Nanobody substitutions at a helix and strand of ribosomal protein bS6

An exposed aspartate sits midway along a helix of the target, small ribosomal subunit protein bS6 from Actinomycetota. This helix and a neighbouring strand formed the site for a nanobody binder. All structures and binding outcomes here were predicted computationally, and none was measured experimentally.

Target sequence: MREYEVMLILPAEADEKVVSTAADRITKVVSTKGGEVSNIDRWGRRRFAFEIDHANEGYYVVVSFTAEPSSQTELDRVLNLADEVIRHKVIALPAKGRHAKRAEARGGRPRSIDPDPDPEASPAPA

Starting nanobody: QVQLVETGGGLVQPGGSLRLSCTASGFTFIYSSMTWYRQAPGKQRELVAVILTDPSEKNYTDSVRGRFTISRDNTKNMVYLQMNSLKPEDTAVYYCNVIGTGSWGQGTQVTVSS

Here is the predicted structure of the unmutated complex.
Amino acid sequence: MREYEVMLILPAEADEKVVSTAADRITKVVSTKGGEVSNIDRWGRRRFAFEIDHANEGYYVVVSFTAEPSSQTELDRVLNLADEVIRHKVIALPAKGRHAKRAEARGGRPRSIDPDPDPEASPAPA
Amino acid sequence: QVQLVETGGGLVQPGGSLRLSCTASGFTFIYSSMTWYRQAPGKQRELVAVILTDPSEKNYTDSVRGRFTISRDNTKNMVYLQMNSLKPEDTAVYYCNVIGTGSWGQGTQVTVSS
């Protein structure tokens, strides 16, 4: 069992229902092997550096969870297929230490748990 | 703010049944996945069952699959755990919880013994 974060980019107009639907997909995958979601951190609407799916902003959410490493492949598959998920990036956190924390602003991240700035890391054609 | 109140625990013989209830308030229940956990003395709290915002979507830990059923009533903000074919190893304090909160109720004791 290991700690992870996943950054989700949802449609800019995402509401509580859309966020809960995306979080449910994560819970469904990780709970089959005893994983759990521990936190849902809503960063809200953010502008993209480049246009994605004919839009220039999205609703950013960081979900903290525990899971067996074997769940990561299935989670990526599920999130790639999810209609409400524009992009996602799953990041394993360090197994020990004080660096496993979430940062909202890119410039405030002292460790390389920052997702790669790749707007096409998870292709989600509209 | 978040309040979770578990009821329905008790002493039961092996092979018996209990139904646990959880009353939830202080958050938007219909947009929250709900869980049951249990903790036996000297052990870590473990996941028992999860029910998603779609009540038909459920998962269970292997040791209870086929014996326990999680359900929810979105009109009453309640979560249930129907426990059948109870075994001594099911003895624990049972807690319901909502994802993303640090809030726990008092739990309800389930004791399975002859």

Residues are numbered sequentially along each chain, not by an antibody scheme. In the starting design, the first lead, binder Ser33 and Thr53 hydrogen-bonded to that aspartate, target Asp24. Binder Glu57 formed a salt bridge with target Lys28, and binder Tyr37 hydrogen-bonded to target Glu36. Every substitution below was in the binder.

1. I99V, in CDR3, was predicted to bind far better than the starting design and became the current lead. Isoleucine had rested against target Thr27, Val37 and Ile40, whereas valine touched only Val37. The shorter side chain may have let the loop sit more comfortably against the strand, although the contacts alone did not explain so large a gain.

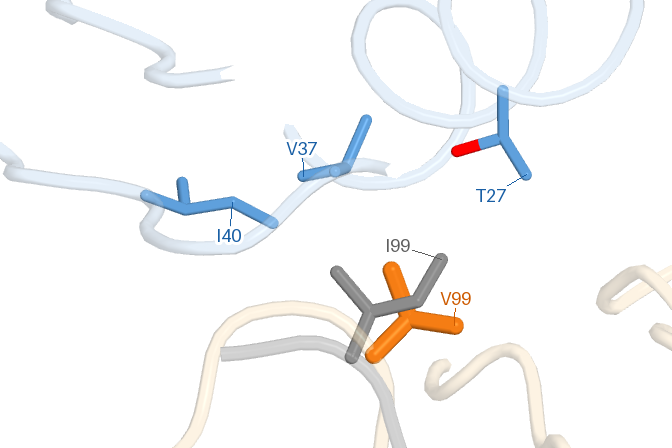
I99V beside target Thr27, Val37 and Ile40, with the old side chain gray, the new one orange and target residues blue. These views use one predicted model apiece and draw its polar contacts as dashes; only those that persist from model to model count as bonds in the text.

2. Y31N, in CDR1, gave a weaker expected binder than the current lead. The tyrosine had lain against target Glu16 and Lys17 at the start of the helix. Asparagine touched and hydrogen-bonded to Glu16 but left Lys17, and binder Thr28 lost its own bond to Glu16. A small amide probably could not replace the ring's broad surface.

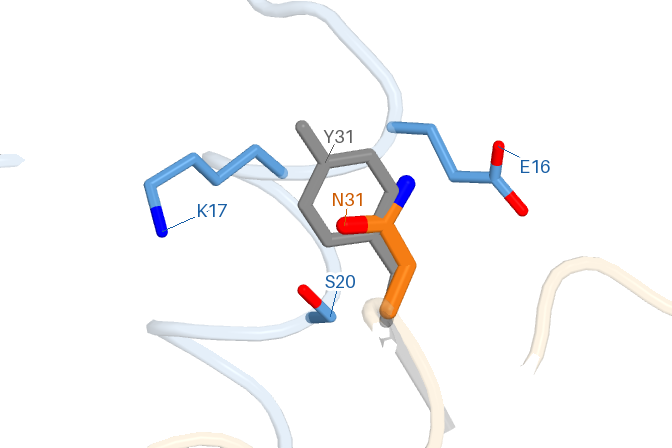
Y31N with target Glu16, Lys17 and Ser20.

3. Y31L with L52V, in CDR1 and CDR2, was much less likely to bind, by the model. Leu31 kept contact with target Glu16 and Lys17 and added a backbone hydrogen bond to Ser20. Val52, like the leucine before it, met target Asp24, Thr27 and Lys28. Binder Leu47 gained contact with target Gly34, but binder Thr28 separated from Glu16. The loss could not be assigned to either substitution alone.

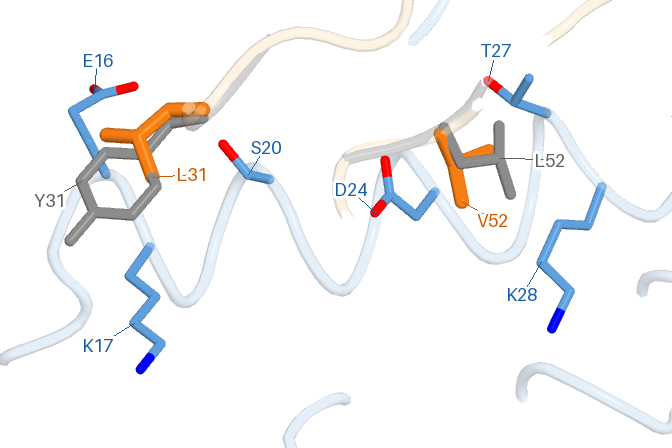
Y31L and L52V with target Glu16, Lys17, Ser20, Asp24, Thr27 and Lys28.

4. N59Y, in CDR2, was predicted to bind better and joined I99V in the current lead. Asparagine had touched and hydrogen-bonded to target Ser31. Tyrosine gave up that bond but spread across target Lys28, Ser31 and Thr32, suggesting that covering this end of the helix was worth more than the polar contact.

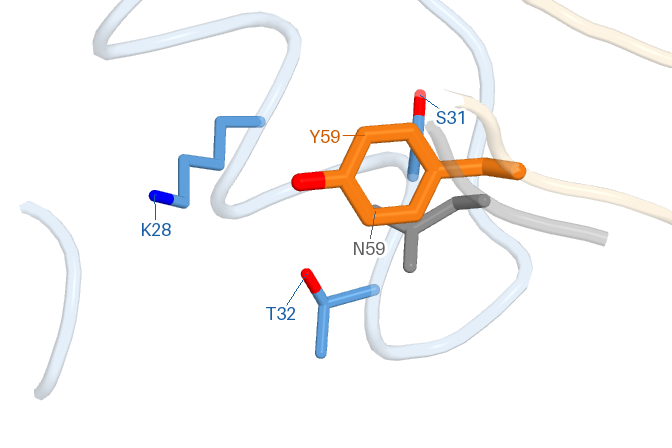
N59Y with target Lys28, Ser31 and Thr32.

5. S33H in CDR1, together with Y59N, was expected to be a far weaker binder. Serine had bonded only to target Asp24, while histidine pressed against Ala23, Asp24 and Thr27 and hydrogen-bonded to the latter two. Asn59 traded the ring's coverage for its earlier bond to target Ser31. Binder Val99 gained contact with target Asn39 and Ile40, but binder Gly100 lost a backbone hydrogen bond to Ile40. Undoing N59Y probably contributed, and the bulkier histidine may also have displaced CDR3.

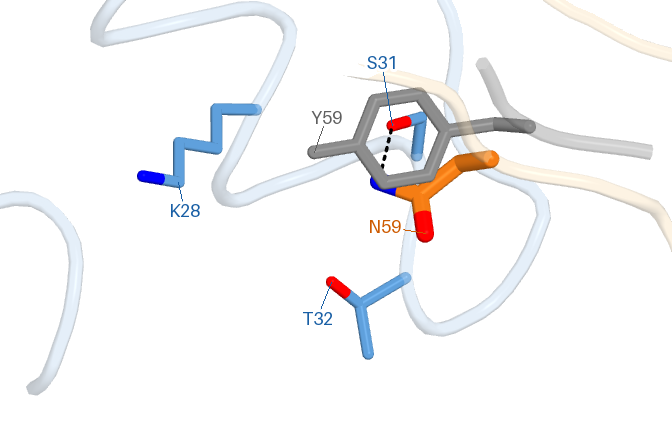
Y59N with target Lys28, Ser31 and Thr32.

6. With Y31D, predicted binding fell sharply. Where tyrosine had rested on target Glu16 and Lys17, aspartate only grazed these residues and Ser20, and binder Thr28 lost hold of Glu16. The likely costs were the missing ring and a negative charge placed near the glutamate.

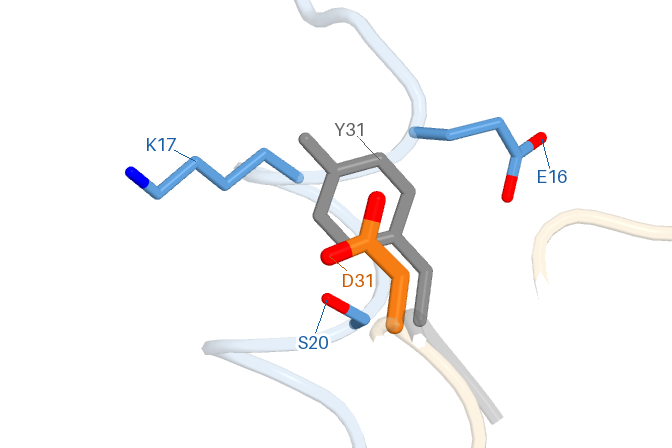
Y31D with target Glu16, Lys17 and Ser20.

7. Y59D made the nanobody less likely to bind, by the model. The tyrosine's contacts with target Lys28, Ser31 and Thr32 dwindled to a faint touch on Thr32, and no salt bridge to Lys28 formed. As with asparagine, a short polar side chain seemed unable to cover this patch.

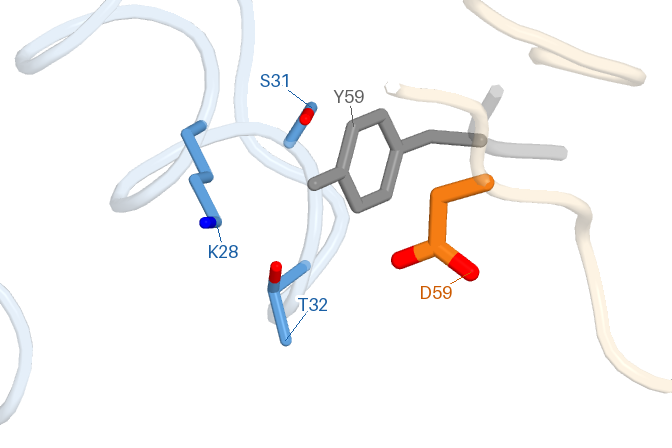
Y59D with target Lys28, Ser31 and Thr32.

8. T28D, in CDR1, was predicted to bind much worse than the current lead. Threonine had touched target Glu16 and hydrogen-bonded to it, but aspartate made no lasting contact with the target. Repulsion between the two carboxylates was a plausible cause.

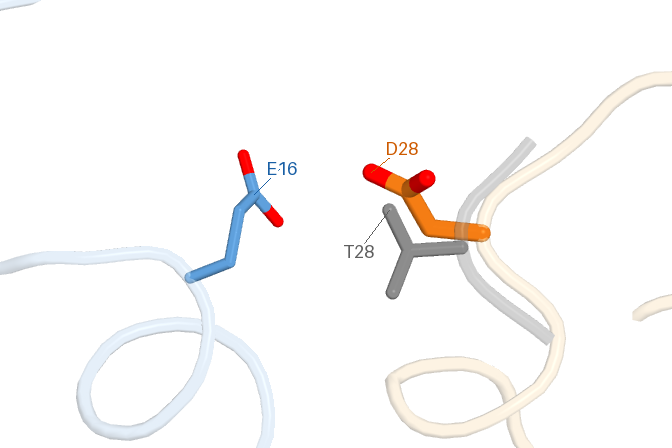
T28D with target Glu16.

9. V50L, in CDR2, left predicted binding about the same and was not retained. Valine had only brushed target Thr27 and Ser31, while the longer leucine settled against Thr27. Binder Tyr59 gained a hydrogen bond to target Lys28, but binder Thr28 left target Glu16 and binder Tyr37 lost its bond to target Glu36. These gains and losses may have cancelled.

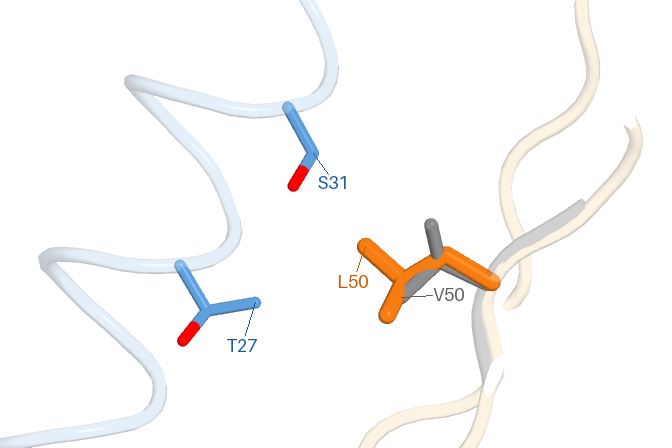
V50L with target Thr27 and Ser31, the old binder laid onto the new pose.

10. T28K yielded a weaker expected binder. Lysine still touched target Glu16, but it lost the threonine's hydrogen bond and formed no salt bridge. An opposite charge was thus not enough, perhaps because the long, flexible side chain was poorly placed to pair with the glutamate.

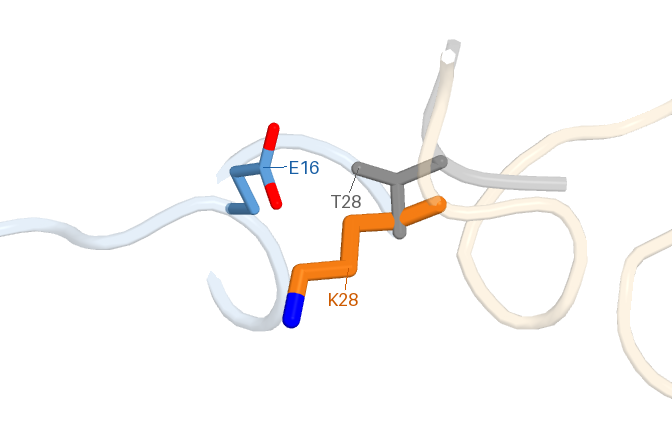
T28K with target Glu16.

11. S32N with G102N, in CDR1 and CDR3, was more likely to bind, by the model, and both were carried into the current lead. Neither original residue had made a persistent target contact. Asn32 came only lightly against target Glu16 and Arg42, and Asn102 still had no stable partner. The contacts did not explain the gain or show which substitution supplied it.

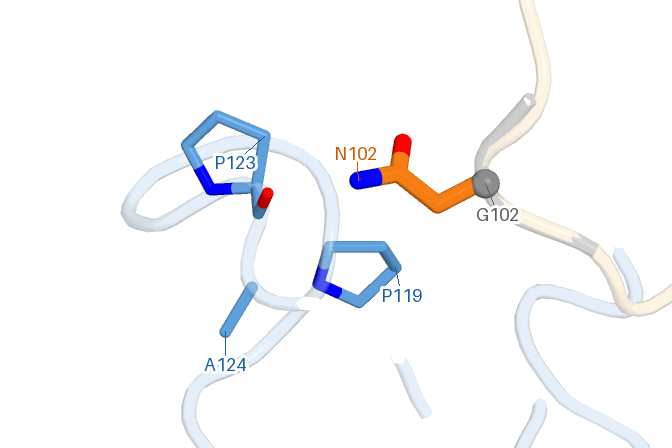
G102N with target Pro119, Pro123 and Ala124, the old binder laid onto the new pose.

12. Y31D, repeated on this new lead, was again predicted to bind far worse. Tyrosine had been covering target Glu16, Lys17 and Ser20. This time aspartate formed a salt bridge with Lys17, but the nanobody shifted and binder Thr28 lost its contacts with Glu16. The ion pair apparently could not compensate for the ring.

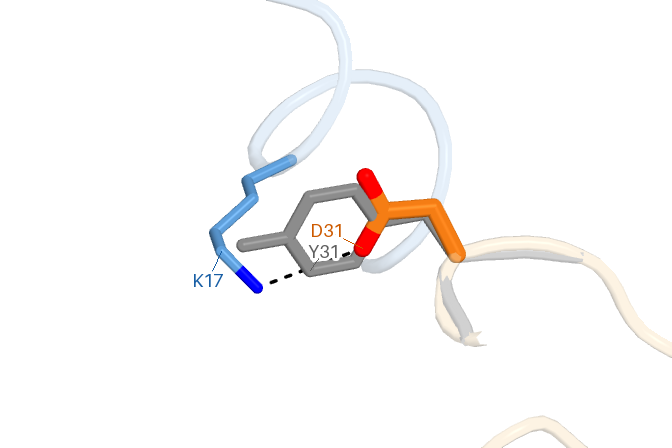
Y31D with target Lys17, the old binder laid onto the new pose.

13. For T28S with N32K, both in CDR1, expected binding was essentially unchanged, and the current lead stood. Ser28 did not keep the threonine's contact or hydrogen bond with target Glu16. Lys32 replaced the asparagine's light contacts with a positive charge close to target Arg42. Both changes looked unfavorable, so the contacts did not account for the outcome, which suggested that the bond to Glu16 was not indispensable.

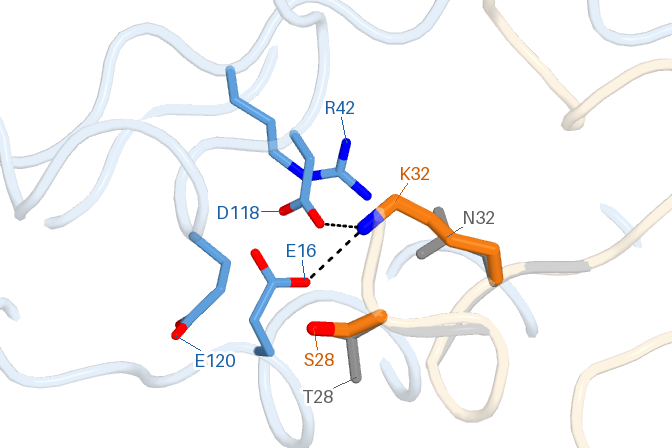
T28S and N32K with target Glu16, Arg42, Asp118 and Glu120, the old binder laid onto the new pose.

14. The Y31V variant was predicted to bind worse. Valine reached target Glu16 but not Lys17 or Ser20, which tyrosine had also covered, and binder Thr28 no longer rested against Glu16. Hydrophobic character without the ring's reach appeared insufficient.

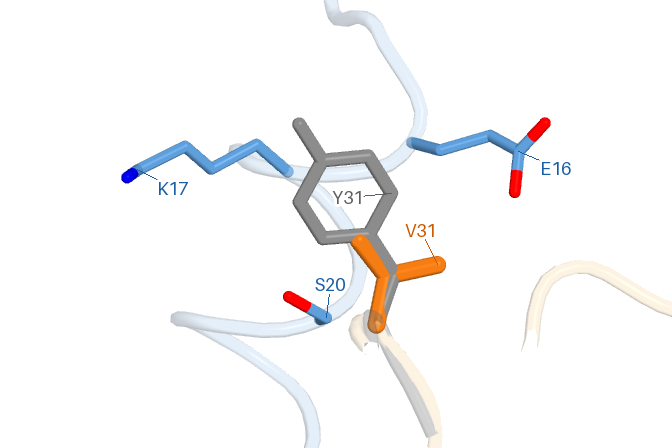
Y31V with target Glu16, Lys17 and Ser20, the old binder laid onto the new pose.

15. Y31L combined with L52E was far less likely to bind, by the model. Tyr31 had covered target Glu16, Lys17 and Ser20, and Leu52 had lain against target Thr27 and Lys28. The variant could not be placed reliably on the target, so its contacts were unknown. Removing the ring and adding an acid near target Asp24 could each have contributed.

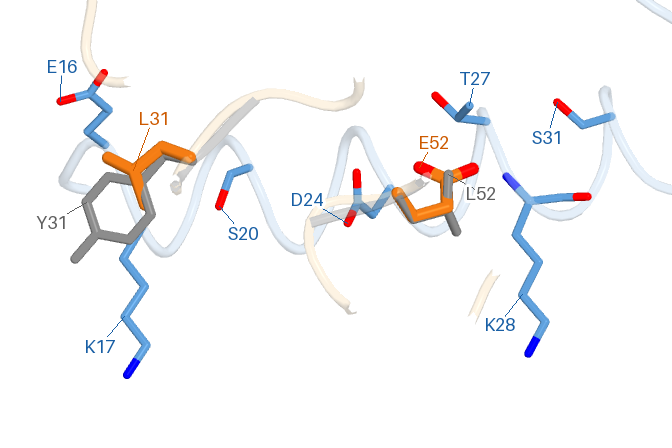
Y31L and L52E with target Glu16, Lys17, Ser20, Asp24, Thr27, Lys28 and Ser31, the variant laid onto the earlier design's pose.

16. Y31P was expected to be a much weaker binder. Proline made a backbone hydrogen bond to target Ser20 but gave up the tyrosine's contacts with Glu16 and Lys17. Binder Leu52 and Tyr59 gained contact with target Asp24 and Lys28, respectively, while binder Thr28 left Glu16 and binder Tyr37 lost its bond to target Glu36. Besides covering less surface, proline may have constrained the loop.

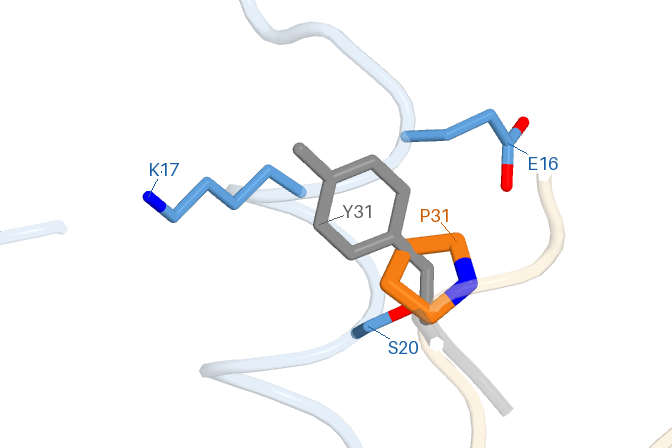
Y31P with target Glu16, Lys17 and Ser20.

The best design overall was variant 11, carrying S32N, N59Y, I99V and G102N. It was predicted to bind far better than the starting nanobody, and its interface was modelled with confidence.

Final nanobody: QVQLVETGGGLVQPGGSLRLSCTASGFTFIYNSMTWYRQAPGKQRELVAVILTDPSEKYYTDSVRGRFTISRDNTKNMVYLQMNSLKPEDTAVYYCNVVGTNSWGQGTQVTVSS

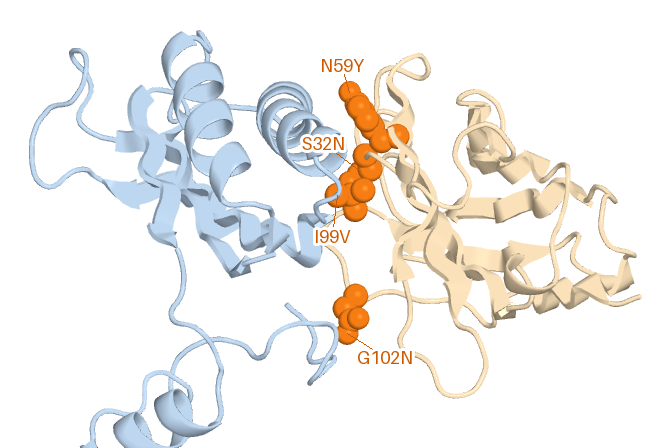
The final complex, with the target pale blue, the binder pale orange and side chains that differ from the start as orange spheres.

The predictions favored an aromatic ring at each end of the target helix: binder Tyr31 over target Glu16, Lys17 and Ser20, and binder Tyr59 over target Ser31 and Thr32. At the strand they favored a compact valine at binder position 99 against target Val37, beside the backbone bond from binder Gly100 to target Ile40. Threonine at binder position 28 suited target Glu16 better than either charged replacement. The asparagines at binder positions 32 and 102 were favored only as a pair.

The final interface also kept binder Ser33 and Thr53 bonded to target Asp24, binder Leu52 against target Thr27 and Lys28, binder Glu57 paired with Lys28, and binder Tyr37 bonded to target Glu36, though none of these was substituted alone. The predictions argued against smaller side chains in place of Tyr31 or Tyr59, and especially against aspartate at binder positions 28 and 31, near target Glu16. A new hydrogen bond or salt bridge did not make up for losing either ring.